Target, a euryarchaeal acylphosphatase: MAQARAHVLFFGRVQGVFFRDNTCKKAEETGVTGWVRNVPDGSVEAVFEGEEESVKALIEWCATSQPNARVERHEGRWERPTGEFAGFDIRR

Starting binder, a nanobody: EVQLVESGGGLVQAGGSLRLFCAASGFTSDYPVWAWLRQAPGKRREWVATILRSGLILYADSVKDRFTISRDNAKNTVSLQMNSLKPEDTAIYFCARTGSDGGGVFYYYRVYWGQGTQVTVSS

The site combines a helix, including target Glu60 to Ser65, with a strand running from target Arg70 to Trp78. The binder's CDR1, CDR2 and nearby framework cover the helix, while CDR3 pairs with the strand through backbone hydrogen bonds. Residues are numbered sequentially along each chain, not by an antibody scheme, and belong to the binder unless marked as the target's.

All structures and effects here come from computation, not experiment. Each mutant is built from, and compared with, the best design so far, called the parent sequence.

## Mutant 1: Arg110

Assuming the binder acquires methionine in place of Arg110, the complex is predicted to be about as stable as before. This CDR3 arginine only brushes target Glu72 and Arg73. Methionine packs against target Arg73, and Arg45 and Phe106 gain contacts, but with no net benefit. The charge seems dispensable, and the parent sequence stays unchanged.

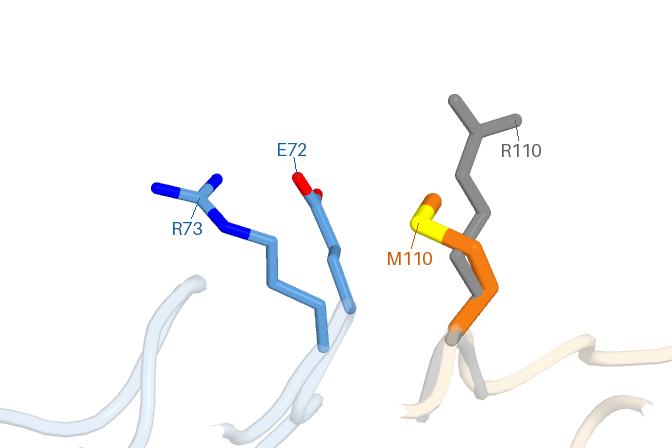
Methionine (orange) in place of Arg110 (gray), with target Glu72 and Arg73 (blue). Throughout, dashed lines are the polar contacts of just the one model drawn; the text counts only contacts that most of the models share.

## Mutant 2: Tyr107

The mutant with serine in place of Tyr107 is expected to bind more weakly than the parent sequence. In CDR3, tyrosine lies against target Glu75, Gly76 and Trp78 and pairs its backbone with that glycine. Serine holds no lasting contact, and the backbone bond from Val105 to target Trp78 also disappears. The ring probably steadies the strand pairing, and tyrosine stays.

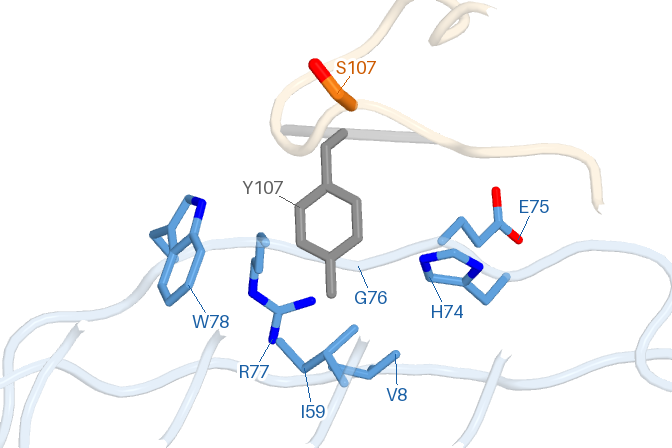
Serine in place of Tyr107, with target Glu75, Gly76 and Trp78.

## Mutant 3: Thr98

Introducing valine in place of Thr98 is predicted to leave binding essentially intact. The two similarly shaped residues only graze target Thr64 from CDR3. Elsewhere, new hydrogen bonds from Tyr31 and Arg45 may offset packing lost by Val33 and Arg53. The mutation is not kept.

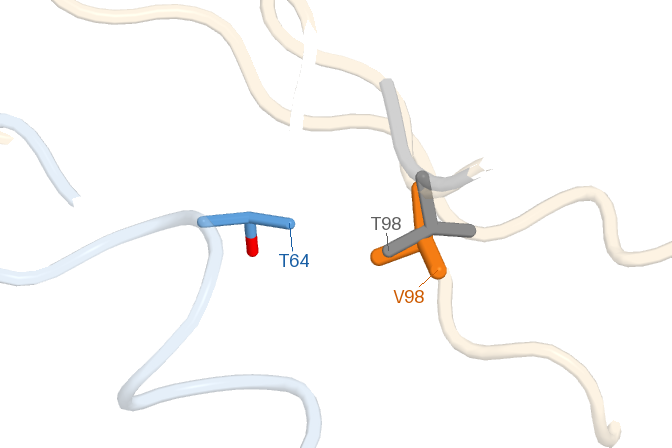
Valine in place of Thr98, beside target Thr64.

## Mutant 4: Leu52 and Tyr109

With tryptophan in place of Leu52 and arginine in place of Tyr109, computed binding trails far behind that of the parent sequence. In CDR2, tryptophan keeps leucine's packing on target Ala57, bonds to its backbone and reaches target Trp61. In CDR3, arginine preserves tyrosine's contacts with target His74. However, Arg53 loses its backbone bond and packing with target Glu60, and Val33 leaves target Thr64. The larger ring may displace its neighbors, but neither mutation can be blamed alone, and both are dropped.

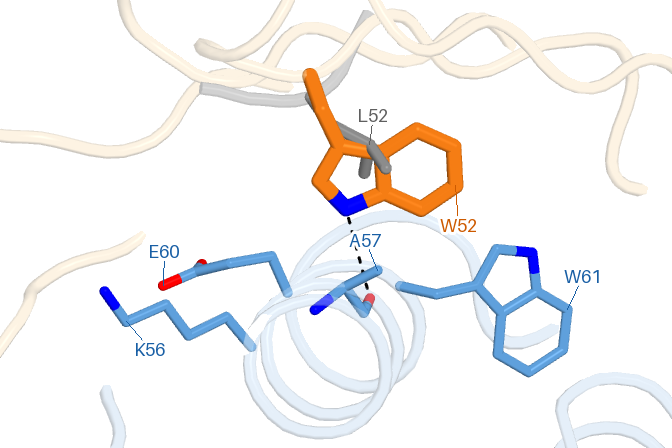
Tryptophan in place of Leu52, with target Ala57, Glu60 and Trp61.

## Mutant 5: Ala35 and Tyr107

Should the binder carry histidine in place of Ala35 and threonine in place of Tyr107, recognition is predicted to deteriorate sharply. The pair replaces a small CDR1 side chain resting on target Thr64 and the ring covering the target strand. The mutant cannot be placed reliably, so its contacts, and each mutation's share of the loss, are unknown. Neither is kept.

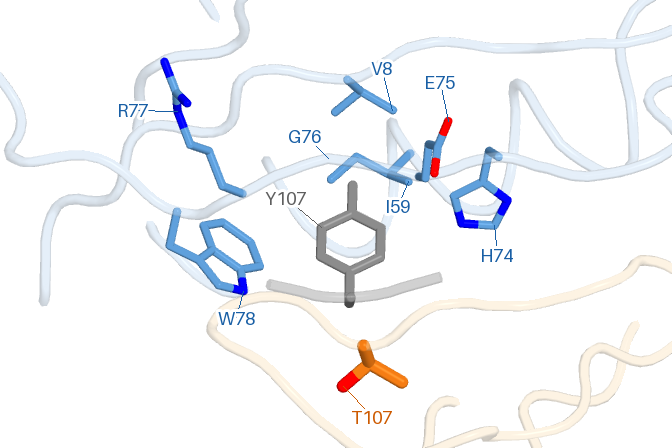
Threonine in place of Tyr107, with target Glu75, Gly76 and Trp78.

## Mutant 6: Val33

The prediction is that isoleucine in place of Val33 greatly weakens binding. Both residues pack from CDR1 against target Glu60 and Thr64, so the contacts do not explain the loss. There may be too little room against the helix for even one more carbon. Valine stays.

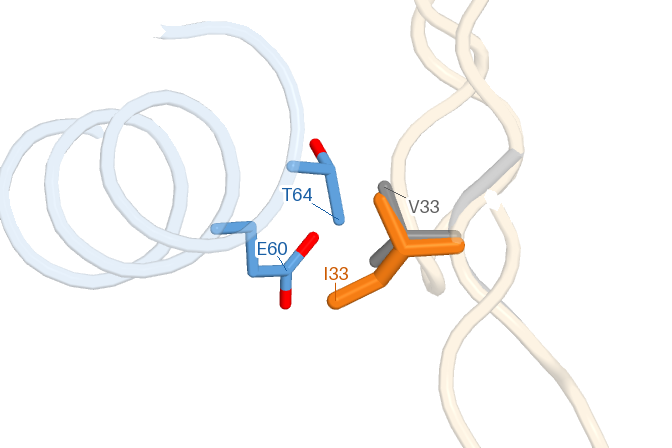
Isoleucine in place of Val33, with target Glu60 and Thr64.

## Mutant 7: Val33

Assuming the binder acquires tyrosine in place of Val33, the modelled complex will be far less stable. Tyrosine retains valine's partners, adds packing on target Ala63 and hydrogen-bonds to target His74. More contacts need not mean a better fit: as with isoleucine, the extra bulk may be the problem. The mutation is discarded.

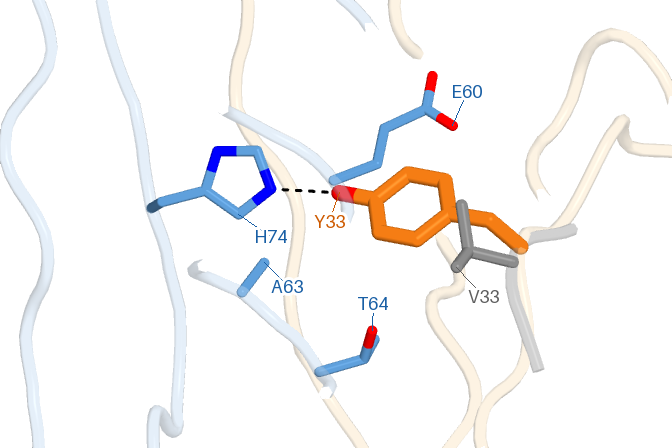
Tyrosine in place of Val33, with target Glu60, Ala63, Thr64 and His74.

## Mutant 8: Arg110

The mutant with tyrosine in place of Arg110 is expected to bind much more weakly than the parent sequence. Arginine's glancing contact with target Glu72 and Arg73 hardly accounts for this, and the mutant has no dependable bound structure. Since methionine is tolerated, the position may accept a flexible chain more readily than a rigid ring. Arginine stays.

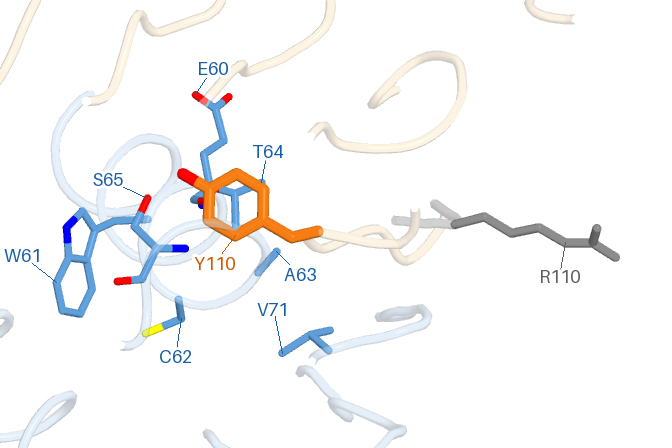
Tyrosine in place of Arg110, laid onto the earlier design's pose, with target Glu60 to Ser65 and Val71.

## Mutant 9: Tyr107

Introducing arginine in place of Tyr107 is predicted to lower binding. Arginine merely skims target His74 and Glu75, and the backbone bonds to target Gly76 and Trp78 are lost. Phe106 picks up target Ile59 and Trp78 without making up the difference. Length apparently cannot substitute for a flat ring, and the mutation is dropped.

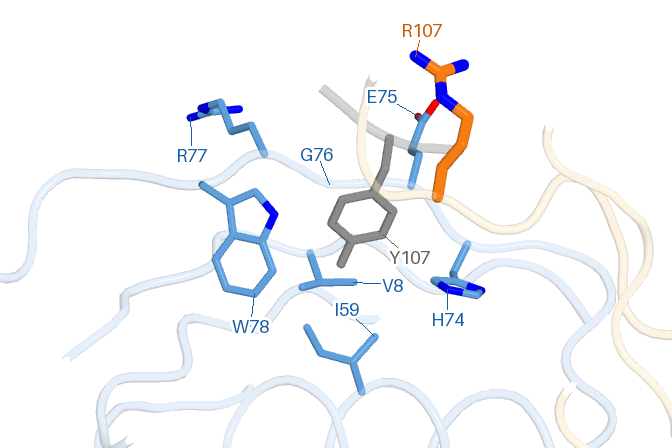
Arginine in place of Tyr107, with target Ile59, His74, Glu75 and Trp78.

## Mutant 10: Val105

With alanine in place of Val105, computed binding resembles that of the parent sequence. This CDR3 residue holds target Trp78 by a backbone hydrogen bond, which alanine also makes, probably explaining the tolerance. Arg53 loses packing on target Glu60 at little apparent cost. Valine is retained.

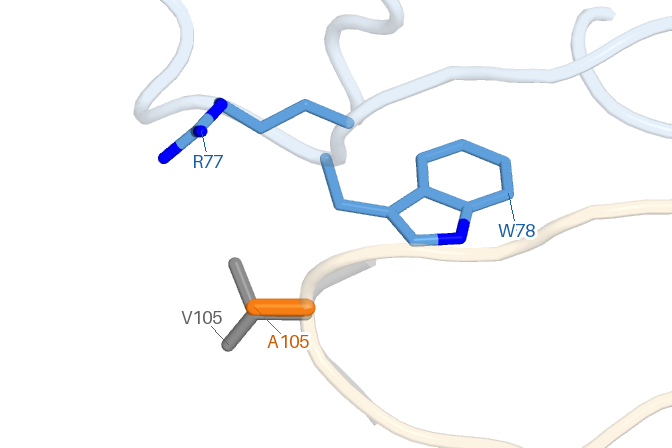
Alanine in place of Val105, with target Arg77 and Trp78.

## Mutant 11: Val111

Should the binder carry threonine in place of Val111, recognition is predicted to improve. This CDR3 valine packs on target Ala63, Val71 and Glu72, where helix and strand adjoin. Threonine keeps the backbone bond to target Glu72, packs on target Thr64 and hydrogen-bonds to the backbone of target Ala63. Arg45 also gains a bond to the backbone of target Ala69. The hydroxyl plausibly satisfies a polar group without adding bulk. This mutant becomes the parent sequence.

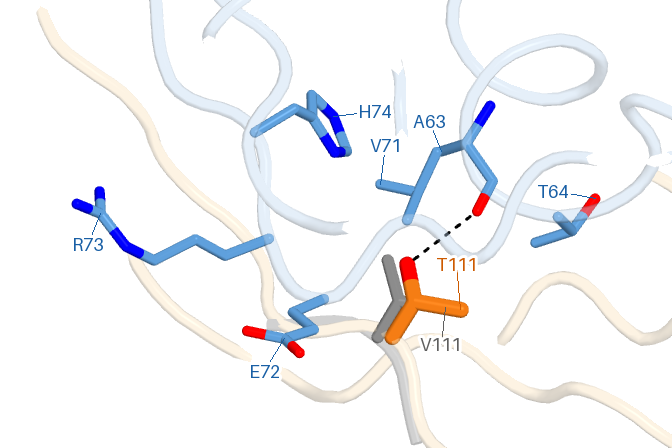
Threonine in place of Val111, with target Ala63, Thr64, Val71 and Glu72.

## Mutant 12: Arg53 and Tyr107

The prediction is that tryptophan in place of Arg53, together with histidine in place of Tyr107, greatly weakens binding. Tryptophan cannot reproduce the CDR2 arginine's salt bridge to target Glu60, and histidine offers the target strand a smaller, more polar ring. Either could matter, but no trustworthy arrangement of the complex emerges. Both are dropped.

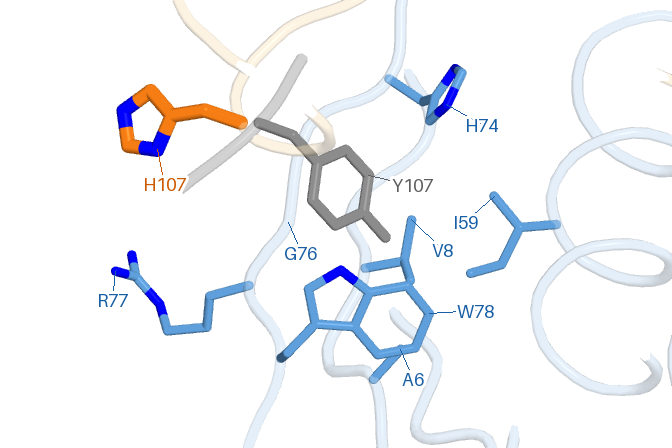
Histidine in place of Tyr107, with target His74, Gly76, Arg77 and Trp78.

## Mutant 13: Thr50

Assuming the binder acquires histidine in place of Thr50, the complex is predicted to be far less stable. This CDR2 threonine hydrogen-bonds to target Ser65. A ring may be too large to do the same, although the mutant's placement is too uncertain to confirm it. Threonine stays.

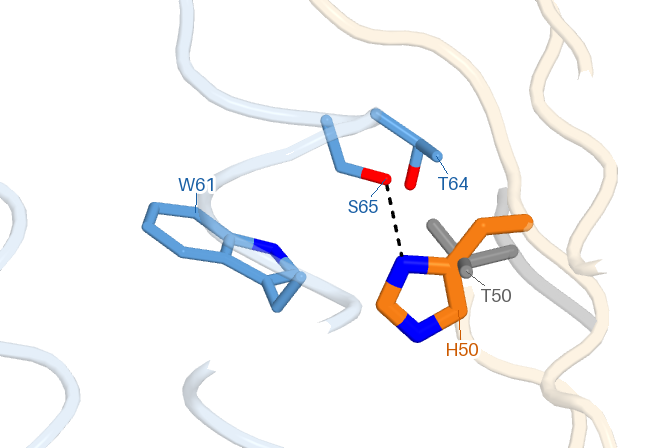
Histidine in place of Thr50, with target Trp61, Thr64 and Ser65.

## Mutant 14: Leu58

The mutant with aspartate in place of Leu58 is expected to bind on par with the parent sequence. In CDR2, leucine scarcely reaches target Trp61, whereas aspartate forms a salt bridge with target Lys26. The attraction may only repay the cost of drawing both charges away from water. The mutation is not carried forward.

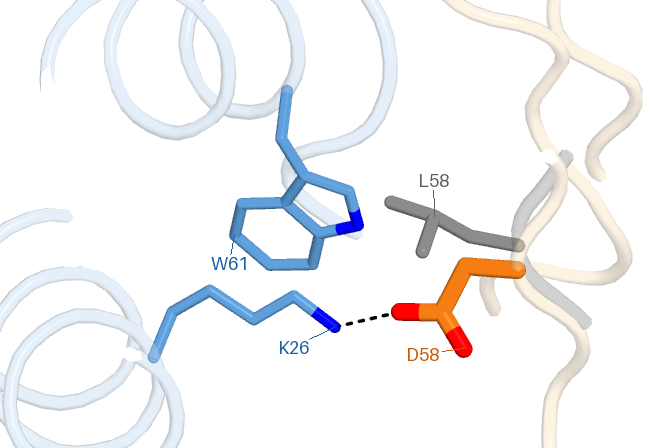
Aspartate in place of Leu58, with target Lys26 and Trp61.

## Mutant 15: Val33 and Leu52

Introducing histidine in place of Val33 and tryptophan in place of Leu52 is predicted to lower binding steeply. Valine rests on target Glu60 and Thr64, and leucine on target Ala57 and Glu60. Enlarging both could crowd the helix, in line with earlier mutants, but the new contacts cannot be assigned with confidence. Neither mutation is kept.

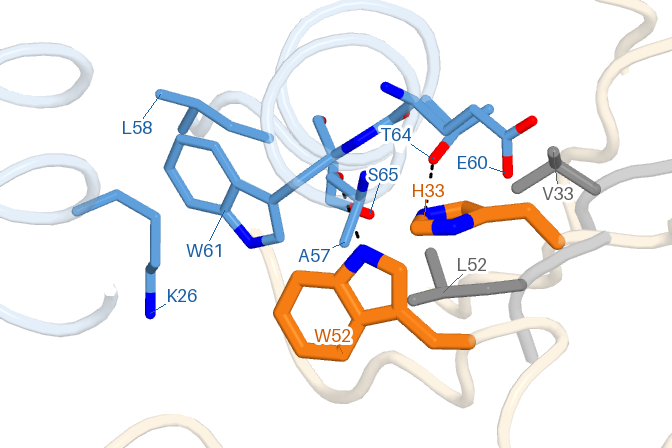
Histidine in place of Val33 and tryptophan in place of Leu52, with target Ala57, Glu60, Trp61 and Thr64.

## Mutant 16: Val33 and Tyr108

With tyrosine in place of Val33 and glutamine in place of Tyr108, computed binding falls far short of the parent sequence's. Glutamine preserves the CDR3 packing on target Glu75, while position 33 keeps target Glu60 but loses target Thr64. Thr50 also loses its bond to target Ser65, and new contacts from Arg45, Ser54 and Ala96 do not compensate. Tyr33 is the likelier cause, given its earlier effect alone. Both are discarded.

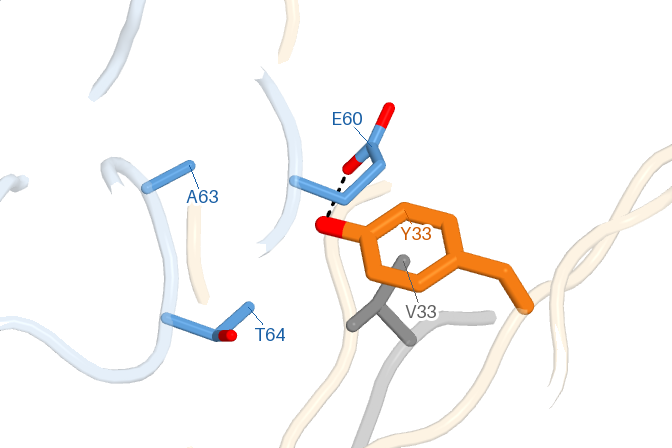
Tyrosine in place of Val33, with target Glu60, Ala63 and Thr64.

## Mutant 17: Val33 and Tyr107

Should the binder carry threonine in place of Val33 and phenylalanine in place of Tyr107, recognition is predicted to improve. Threonine matches valine's size and packing while adding a hydrogen bond to target Glu60. Phenylalanine keeps tyrosine's strand contacts and also packs on target Val8 and Glu75, suggesting that the ring matters more than its hydroxyl. Arg44 loses touch with target Asn68. Neither mutation is tested alone, so the credit belongs to the pair, and both enter the parent sequence.

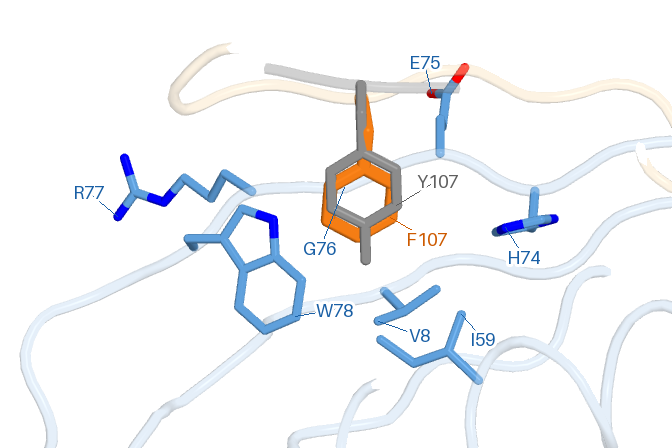
Phenylalanine in place of Tyr107, with target Val8 and His74 to Trp78.

## Mutant 18: Thr111

The prediction is that histidine in place of Thr111 greatly weakens binding. Histidine keeps the backbone pairing with target Glu72, packs more widely and bonds to target His74. However, threonine's bond to the backbone of target Ala63 disappears, as does Thr98's packing on target Thr64. The junction of helix and strand seems to prefer a compact residue, and threonine stays.

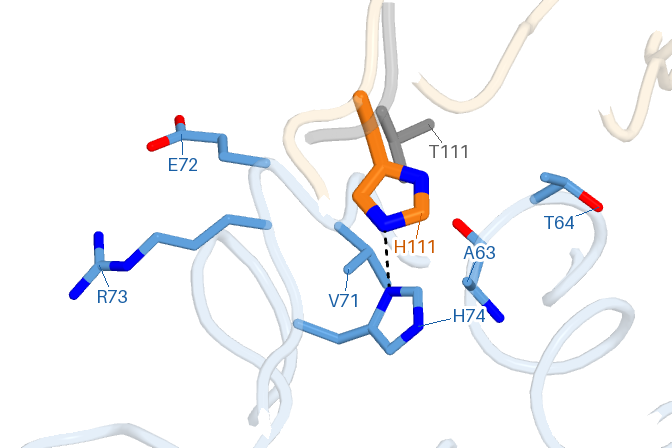
Histidine in place of Thr111, with target Ala63, Thr64 and Val71 to His74.

## Mutant 19: Ser100

Assuming the binder acquires glycine in place of Ser100, the complex is predicted to be more stable. Neither residue makes sustained contact with the target. Elsewhere, Arg53 gains packing on target Glu60, Thr98 leaves target Thr64, and Arg110 approaches the like-charged target Arg73. These mixed changes do not explain the gain, though glycine may let CDR3 bend more easily. The mutation is kept.

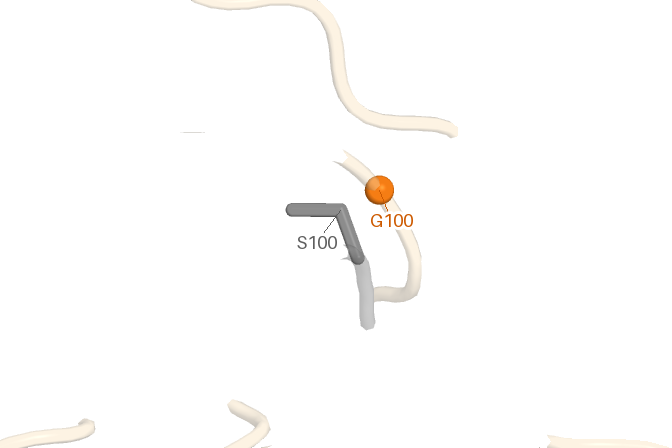
Glycine in place of Ser100, with no target residue close enough to draw.

## The resulting design

The best design overall is mutant 19: EVQLVESGGGLVQAGGSLRLFCAASGFTSDYPTWAWLRQAPGKRREWVATILRSGLILYADSVKDRFTISRDNAKNTVSLQMNSLKPEDTAIYFCARTGGDGGGVFFYYRTYWGQGTQVTVSS

It carries threonine in place of Val33, glycine in place of Ser100, phenylalanine in place of Tyr107 and threonine in place of Val111. Its predicted binding is far better than the starting binder's, and its interface is modelled with confidence.

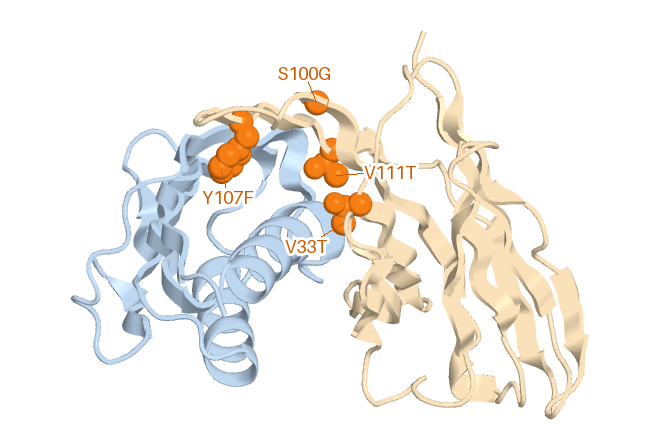
The final complex, with the target pale blue, the binder pale orange and side chains that differ from the start as orange spheres.

## What this target wants

Along the target strand, the predictions favor backbone pairing by binder positions 105, 107, 109 and 111. Position 107 suits a phenylalanine or tyrosine ring over target Gly76 and Trp78, rather than serine or arginine. Position 111 suits threonine, whose hydroxyl can reach the backbone of target Ala63. Away from the contact surface, glycine is favored at 100.

Against the helix, they favor compact residues: threonine at 33, supported only alongside Phe107, and the original Ala35 and Thr50. Leu52 and the salt bridge from Arg53 to target Glu60 look worth preserving, though these residues, like Ala35, change only in double mutants. Framework Leu37, Trp47 and Trp113 supply further, untested packing.

The main things to avoid are extra bulk at 33, 50 and 111 and tyrosine at 110. At 33 and 111, the predictions favor designs that add a hydrogen bond while keeping the side chain's size.